Biochemist: The target is a nucleotidyltransferase domain-containing protein from Reyranella sp., possibly just one domain of it. The site mixes leucines and valines with aspartates and arginines. How does a binder cover the greasy parts without leaving charges stranded?

The target sequence is: MINMSVRQSDVLDRMVARVVSAMAPEAIYLFGSRARGDANADSDYDLLVIVSDNAPPELRSLSVTADIPRDPGISLDIVPCRRSVFERRRNDIGTLSYLATHEGHLVYGQ

The starting binder, an 89-residue minibinder, is: MNIFELFFRFLEKLRAEDIQEPFFDRFLEELKKVIEADGDEKEKYRLFKEFFEKYIDAILDLLQSYLSAHRFLSVYRVFRKFFDLLKKQ

Predicted complex (target, then binder):
Amino acid sequence: MINMSVRQSDVLDRMVARVVSAMAPEAIYLFGSRARGDANADSDYDLLVIVSDNAPPELRSLSVTADIPRDPGISLDIVPCRRSVFERRRNDIGTLSYLATHEGHLVYGQ
Amino acid sequence: MNIFELFFRFLEKLRAEDIQEPFFDRFLEELKKVIEADGDEKEKYRLFKEFFEKYIDAILDLLQSYLSAHRFLSVYRVFRKFFDLLKKQ
Repeated sequence: MINMSVRQSDVLDRMVARVVSAMAPEAIYLFGSRARGDANADSDYDLLVIVSDNAPPELRSLSVTADIPRDPGISLDIVPCRRSVFERRRNDIGTLSYLATHEGHLVYGQ
Repeated sequence: MNIFELFFRFLEKLRAEDIQEPFFDRFLEELKKVIEADGDEKEKYRLFKEFFEKYIDAILDLLQSYLSAHRFLSVYRVFRKFFDLLKKQ
């Protein structure tokens, strides 16, 4: 695989690691312009973070997601989603779960 | 305009443009109770933080079901900004 941007790959890897540490997710999808390949340097990183229905609800709270450190100058959206919601909605056109499934990339877990 | 009224106006606009559902009307009613409560600015911030902690994650979960992906992301970013402002108090 040819990495077209080492800086973008390093940013994504760091953010995935931080999300895993903070939220203990089952899976993370990258979606949005960076997943489609039409991003520029100022584009957001958009992550859909799949969390077990049995996980403590605070692990998917704004308190937890807001406190995950970002690299300077990087816009990162961390959107939690319960596993049951993801599986129910991933074929519902127009939802985040559909977008992640059909044009996103699984970057962690299953 | 104070942060409480700004958030309420944002939610009223969201309701008018995107969400006309009983669950969202209920959340607006609960927020209005916080805005109309007696007390000084410090007490109002305390009540608003409690409201936010109690309802906001449930509201976001439900809104994900009713909004398009793009619209939901823009709303999520606004909620994140209000959360960050509350933390500075």

Structural biologist: It approaches with its third and fourth helices. These lie across the target's Leu62, Val79 and Leu96, while the binder's Arg77 meets an acidic cluster of target Asp44, Asp46 and Asp77. All structures and binding effects here are computed, not measured, and may be mistaken.

Biochemist: Call the best design so far the parent, with every mutation made in the binder. What does Asp57→Glu + Leu73→Gly do?

Structural biologist: It is predicted to be severely damaging, with no reliable bound structure. In the parent, Asp57 touches target Ser61 and hydrogen-bonds to the backbone of target Leu62, while Leu73 rests against target Phe31 and Leu96. Glycine removes that hydrophobic side chain and tends to destabilize helices, a plausible cause, though the mutations aren't separated.

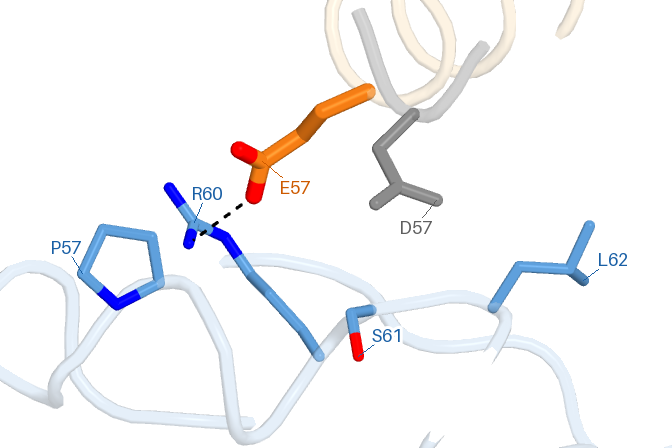
Asp57→Glu near target Arg60, Ser61 and Leu62, with the old side chain gray, the new one orange and target residues blue. Here and below, any dashes link polar atoms that lie close in one sampled model; some don't hold up in repeat predictions, and the text doesn't count them.

Biochemist: And Phe72→Lys + Leu73→Met, in the fourth helix?

Structural biologist: This mutant scores far below the parent and cannot be placed with confidence. Both original side chains lean on target Leu96. Methionine stays hydrophobic, but lysine brings a charge to a greasy surface, which may be the greater cost.

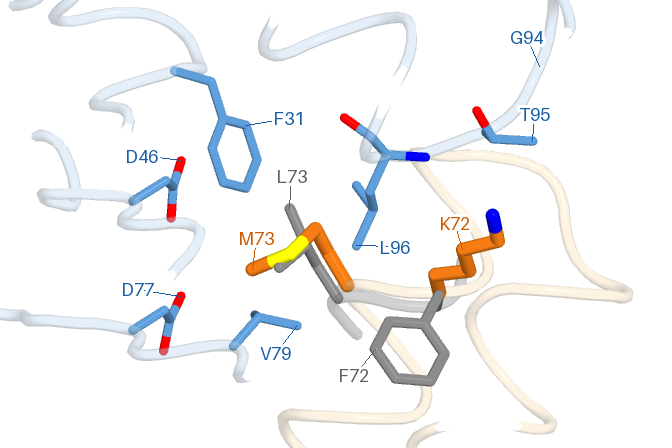
Phe72→Lys + Leu73→Met beside target Phe31, Val79 and Leu96.

Biochemist: What about Leu60→Arg + Ser65→Asp, in the third helix?

Structural biologist: The pair is predicted to boost binding and becomes the parent. Ser65 only grazed target Arg89, whereas aspartate forms a salt bridge with it. Binder position 60 trades contact with target Leu62 for a hydrogen bond to the backbone of the target's own Arg60, despite their like charges. Binder Asp61 loses its salt bridge to target Arg82.

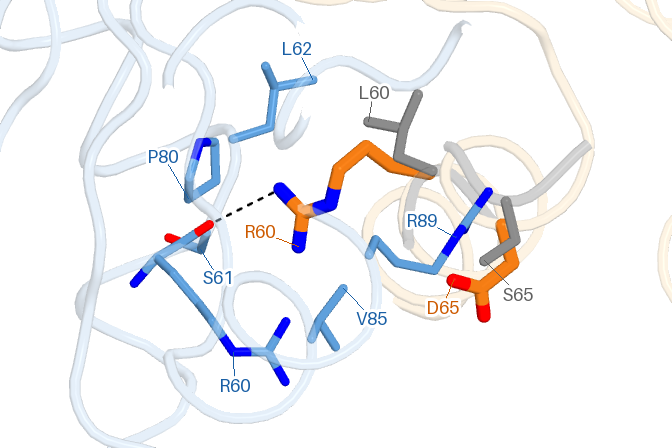
Leu60→Arg + Ser65→Asp with target Arg60, Leu62 and Arg89.

Biochemist: How does Arg60→Phe + Arg77→Gly fare?

Structural biologist: Predicted affinity is much lower. Phe60 reaches target Leu62 but gives up the backbone hydrogen bond, and binder Asp57 loses its contacts too. Gly77 abandons the salt bridges to target Asp44, Asp46 and Asp77. Leaving that cluster without a positive partner probably hurts, though either mutation could contribute.

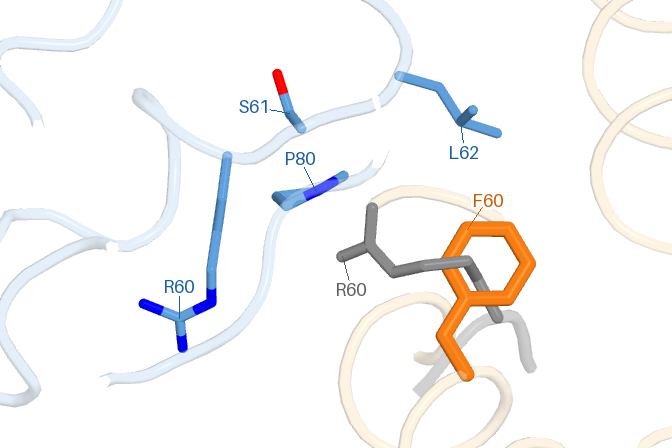
Arg60→Phe near target Arg60, Leu62 and Pro80.

Biochemist: And Asp40→Gly, in a loop?

Structural biologist: It is predicted to be tolerated, with no real change, and the parent stays. Neither residue makes lasting contact with the target.

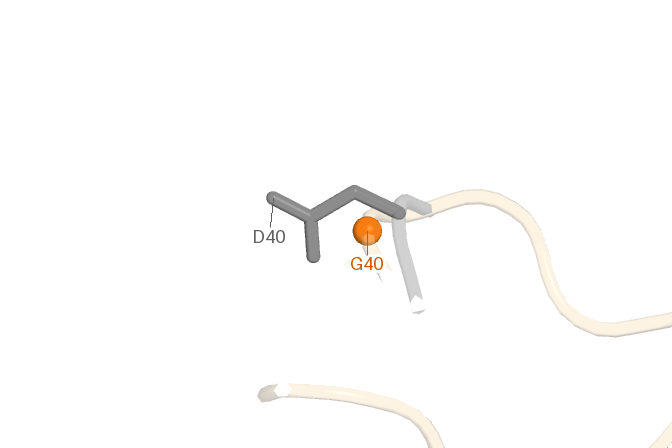
Asp40→Gly, with no target residue near enough to be drawn.

Biochemist: What happens with Asp65→Ser alone?

Structural biologist: That reversion is predicted to diminish binding, so aspartate stays. The salt bridge with target Arg89 gives way to a glancing touch. With only one mutation involved, this suggests that the negative charge is useful in its own right.

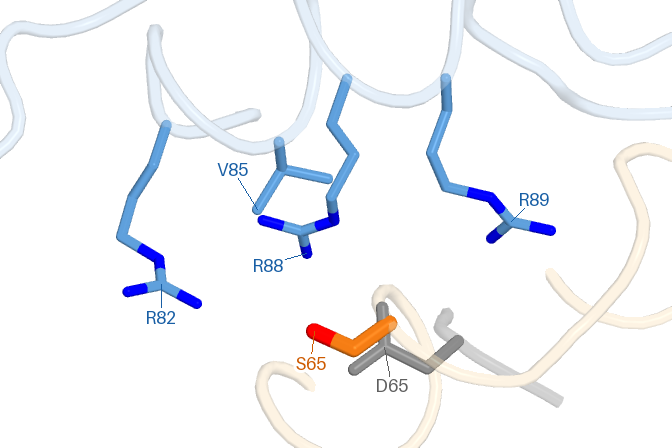
Asp65→Ser facing target Val85, Arg88 and Arg89.

Biochemist: What about its neighbor, Gln64→Phe?

Structural biologist: This mutant is predicted to bind more tightly and takes over as parent. Glutamine only skimmed a largely hydrophobic patch, while the ring settles against target Leu48, Val79, Cys81, Val85 and Leu96. Burying that surface likely explains the gain, even though binder Ala69 loses touch with target Leu99.

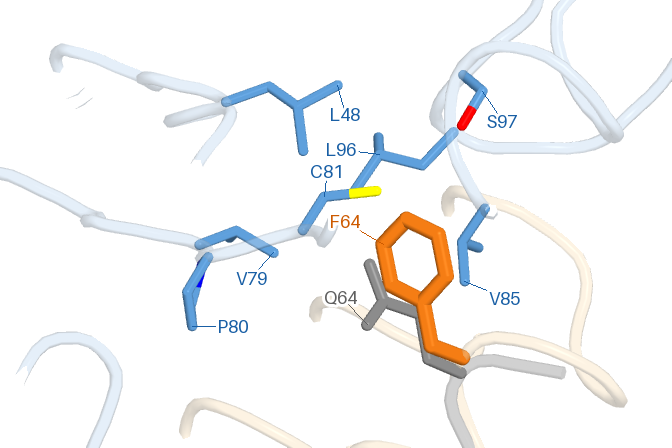
Gln64→Phe among target Leu48, Val79, Cys81, Val85 and Leu96.

Biochemist: On that parent, what does Asp57→Glu + Asp65→Ser do?

Structural biologist: It scores below the parent. Glu57 leaves target Ser61 and Leu62 to pair with target Arg60 and Arg82. Asp65 had been bridging to both Arg88 and Arg89 of the target, and serine offers them only hydrogen bonds. The result fits the earlier cost of removing this charge, although other contacts shift as well.

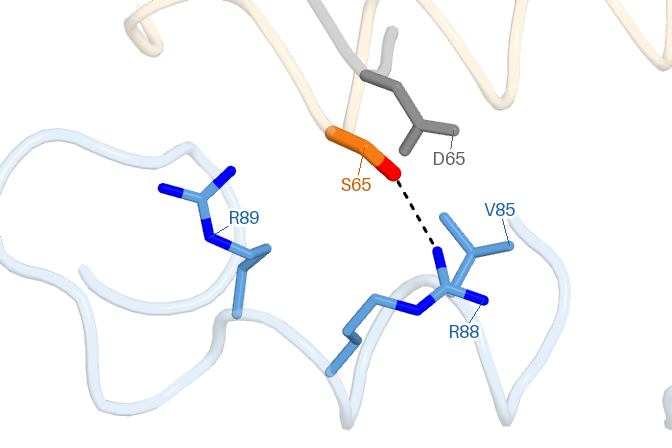
Asp65→Ser beside target Val85, Arg88 and Arg89.

Biochemist: And Asp57→Glu + Arg60→Leu + Phe83→His?

Structural biologist: The trio is predicted to bind more weakly. Glu57 keeps the contacts aspartate had. Leu60 returns to target Leu62, giving up target Pro80 and the hydrogen bond to the target's Arg60 backbone. Phe83 lay against target Leu62, Ser63 and Ala66; histidine keeps Leu62 and hydrogen-bonds to Ser63. Losing the binder's arginine may matter, but no mutation is isolated.

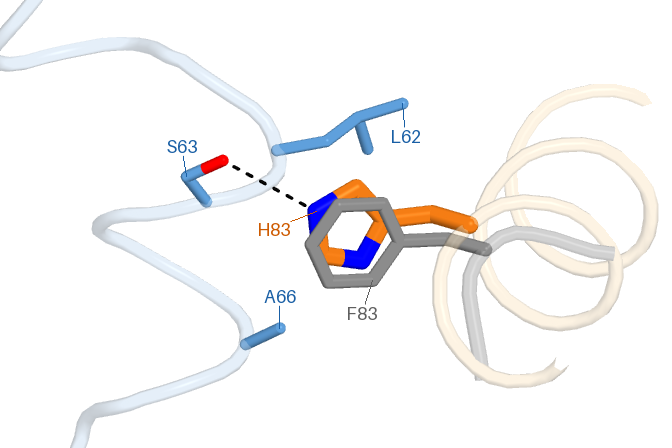
Phe83→His next to target Leu62, Ser63 and Ala66.

Biochemist: How about Arg60→Phe + Tyr76→His?

Structural biologist: Predicted affinity is far lower. Tyr76 spans target Leu62, Ile78 and Val79 and hydrogen-bonds to the Ile78 backbone. The smaller, more polar histidine retains only Val79 and bonds to target Asp77 instead. Phe60 again swaps its hydrogen bond for contact with target Leu62, while binder Phe52 and Asp57 both let go of that leucine. The fit seems to loosen across both helices.

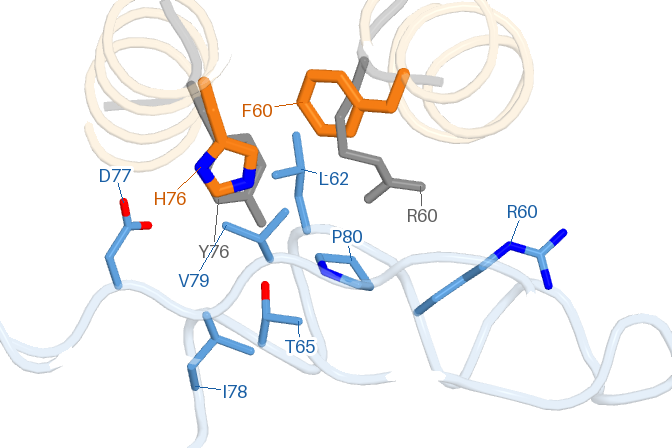
Arg60→Phe + Tyr76→His with target Arg60, Leu62, Asp77, Ile78 and Val79.

Biochemist: What of Phe72→Tyr + Arg77→Phe + Arg80→Pro?

Structural biologist: That combination is predicted to be highly damaging, and its binding mode is uncertain. Tyrosine adds a hydroxyl to a ring that sat on target Val79 and Leu96. Phe77 cannot balance the target's aspartates. Proline replaces an arginine that hydrogen-bonded to the backbone of target Ala66, and it may kink the helix. Any of these could be responsible.

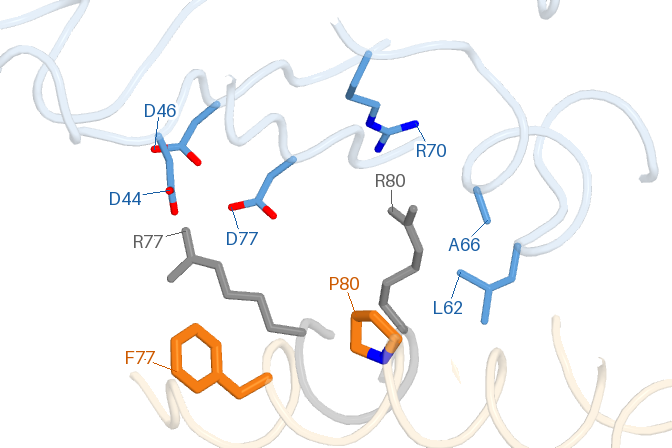
Arg77→Phe + Arg80→Pro, laid onto the parent's pose, near target Asp44, Asp46, Ala66 and Asp77.

Biochemist: And Arg60→Lys + Phe72→Ala + Phe79→Tyr?

Structural biologist: It scores far below the parent, without a trustworthy complex. Lysine keeps the charge at binder position 60 but has fewer ways to hydrogen-bond, and binder Phe79 hardly reached target Leu62. I suspect Ala72 most, since it removes the ring covering target Val79 and Leu96, but that is an inference.

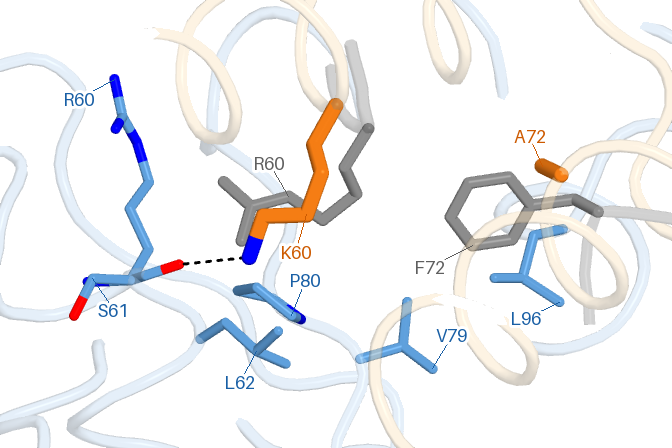
Arg60→Lys + Phe72→Ala near target Arg60, Pro80, Val79 and Leu96.

Biochemist: What does Ser68→Gly + Leu73→Glu + Arg80→Phe give?

Structural biologist: It is predicted to diminish binding sharply, and no convincing arrangement emerges. Ser68, in a loop, only brushed target Gly94. Glutamate would put a charge where leucine met target Phe31 and Leu96, and the side chain of Phe80 cannot replace arginine's hydrogen bond to target Ala66. Burying the charge seems costly, though the blame may be shared.

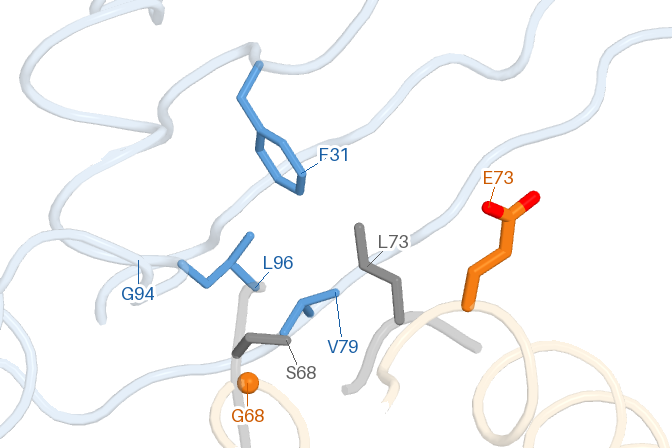
Ser68→Gly + Leu73→Glu, laid onto the parent's pose, beside target Phe31, Gly94 and Leu96.

Biochemist: And Phe83→Gln by itself?

Structural biologist: Predicted affinity is about the same, so the parent stays. Glutamine still touches target Leu62 but drops Ser63 and Ala66, while binder Arg80 gains contact with that leucine. This position apparently doesn't need an aromatic ring.

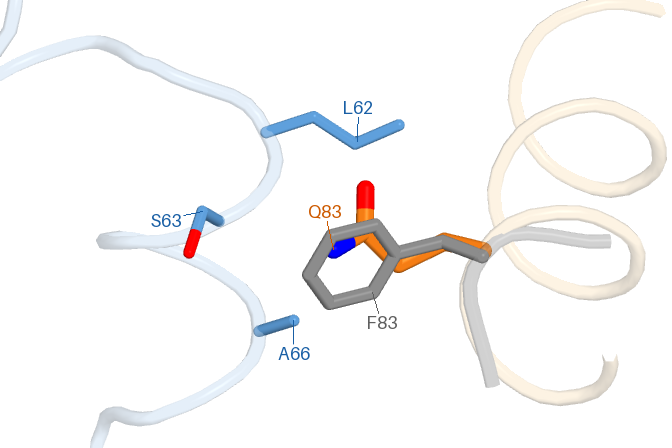
Phe83→Gln with target Leu62, Ser63 and Ala66.

Biochemist: How does Leu28→Val + Phe83→His + Lys87→Arg compare?

Structural biologist: It is predicted to be advantageous, and all three mutations carry forward. Position 28, in the second helix, has no stable target contact either way. His83 stays on target Leu62 and trades Ala66 contact for a hydrogen bond to target Ser63. Arg87 keeps lysine's salt bridge to target Asp67. The new hydrogen bond may help, but His83 also appeared in a mutant that scored below its parent, so the credit remains unassigned.

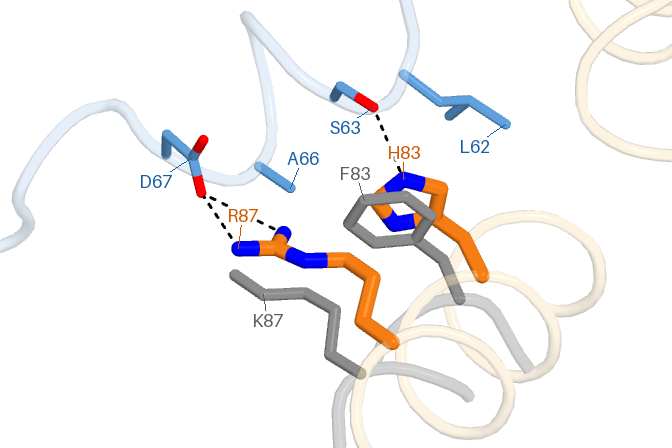
Phe83→His + Lys87→Arg along target Leu62, Ser63, Ala66 and Asp67.

Biochemist: What about Asp61→Ser?

Structural biologist: This mutant is predicted to bind more weakly and is set aside. Asp61 now forms a salt bridge with the target's Arg60, whereas serine holds on to nothing. The aspartate may also offset the repulsion between that arginine and the binder's Arg60.

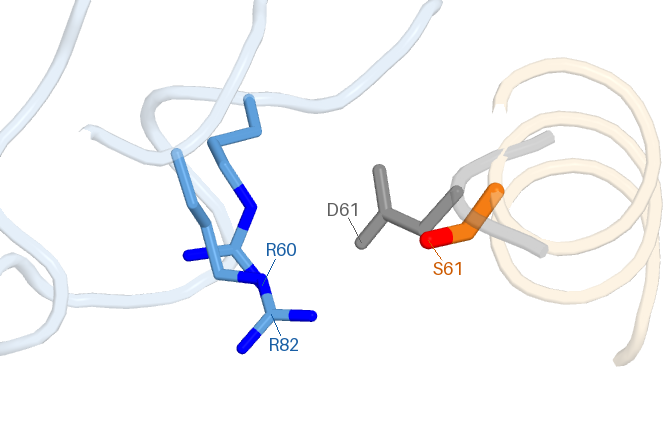
Asp61→Ser near target Arg60 and Arg82.

Biochemist: And Asp57→Glu + Arg80→Lys?

Structural biologist: The pair is predicted to be tolerated, with no clear gain, so the parent stands. Glu57 preserves aspartate's contacts. In this parent Arg80 pairs with target Asp77, and lysine does likewise without crowding the like-charged target Arg70. Binder Asp61 gains a salt bridge to target Arg82, but Tyr76 loses its hold on target Ile78, so the changes may cancel.

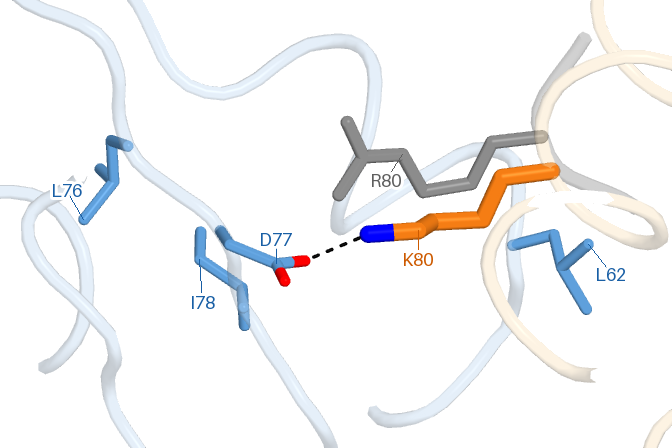
Arg80→Lys near target Leu62, Asp77 and Ile78.

Biochemist: Which design comes out best overall?

Structural biologist: The one carrying Leu28→Val + Leu60→Arg + Gln64→Phe + Ser65→Asp + Phe83→His + Lys87→Arg. It scores far above the start, and its predicted interface is a confident one.

Its sequence is: MNIFELFFRFLEKLRAEDIQEPFFDRFVEELKKVIEADGDEKEKYRLFKEFFEKYIDAIRDLLFDYLSAHRFLSVYRVFRKFHDLLRKQ

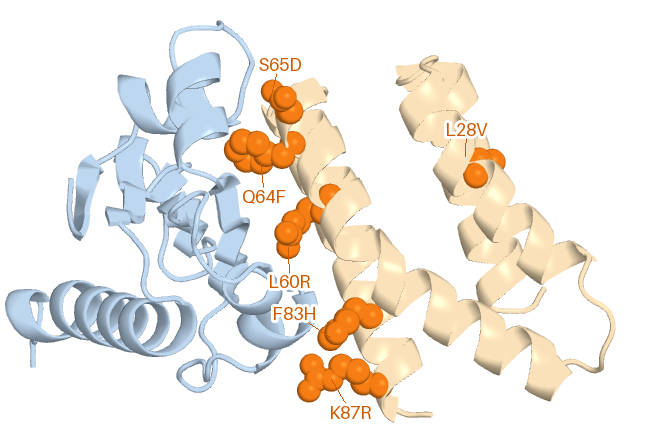
The final complex, with the target pale blue, the binder pale orange and side chains that differ from the start as orange spheres.

Biochemist: So what does this target want from a binder?

Structural biologist: The predictions favor a hydrophobic center bordered by complementary charges. Single mutations give the firmest support to binder Phe64, on the patch around target Val79 and Leu96; Asp65, facing target Arg88 and Arg89; and Asp61, facing target Arg60.

Combined mutations suggest, less directly, keeping the binder's Phe72 and Leu73 over target Leu96, Tyr76 along target Ile78, Arg77 at the aspartate cluster, and Arg60 for its backbone hydrogen bond. The best design also has a positive residue at binder position 87, opposite target Asp67. There is more freedom at binder positions 40 and 83, and Glu57 with Lys80 is accepted.

The predictions argue against shrinking or charging the hydrophobic residues, removing charges that pair with the target, and putting glycine or proline into the fourth helix.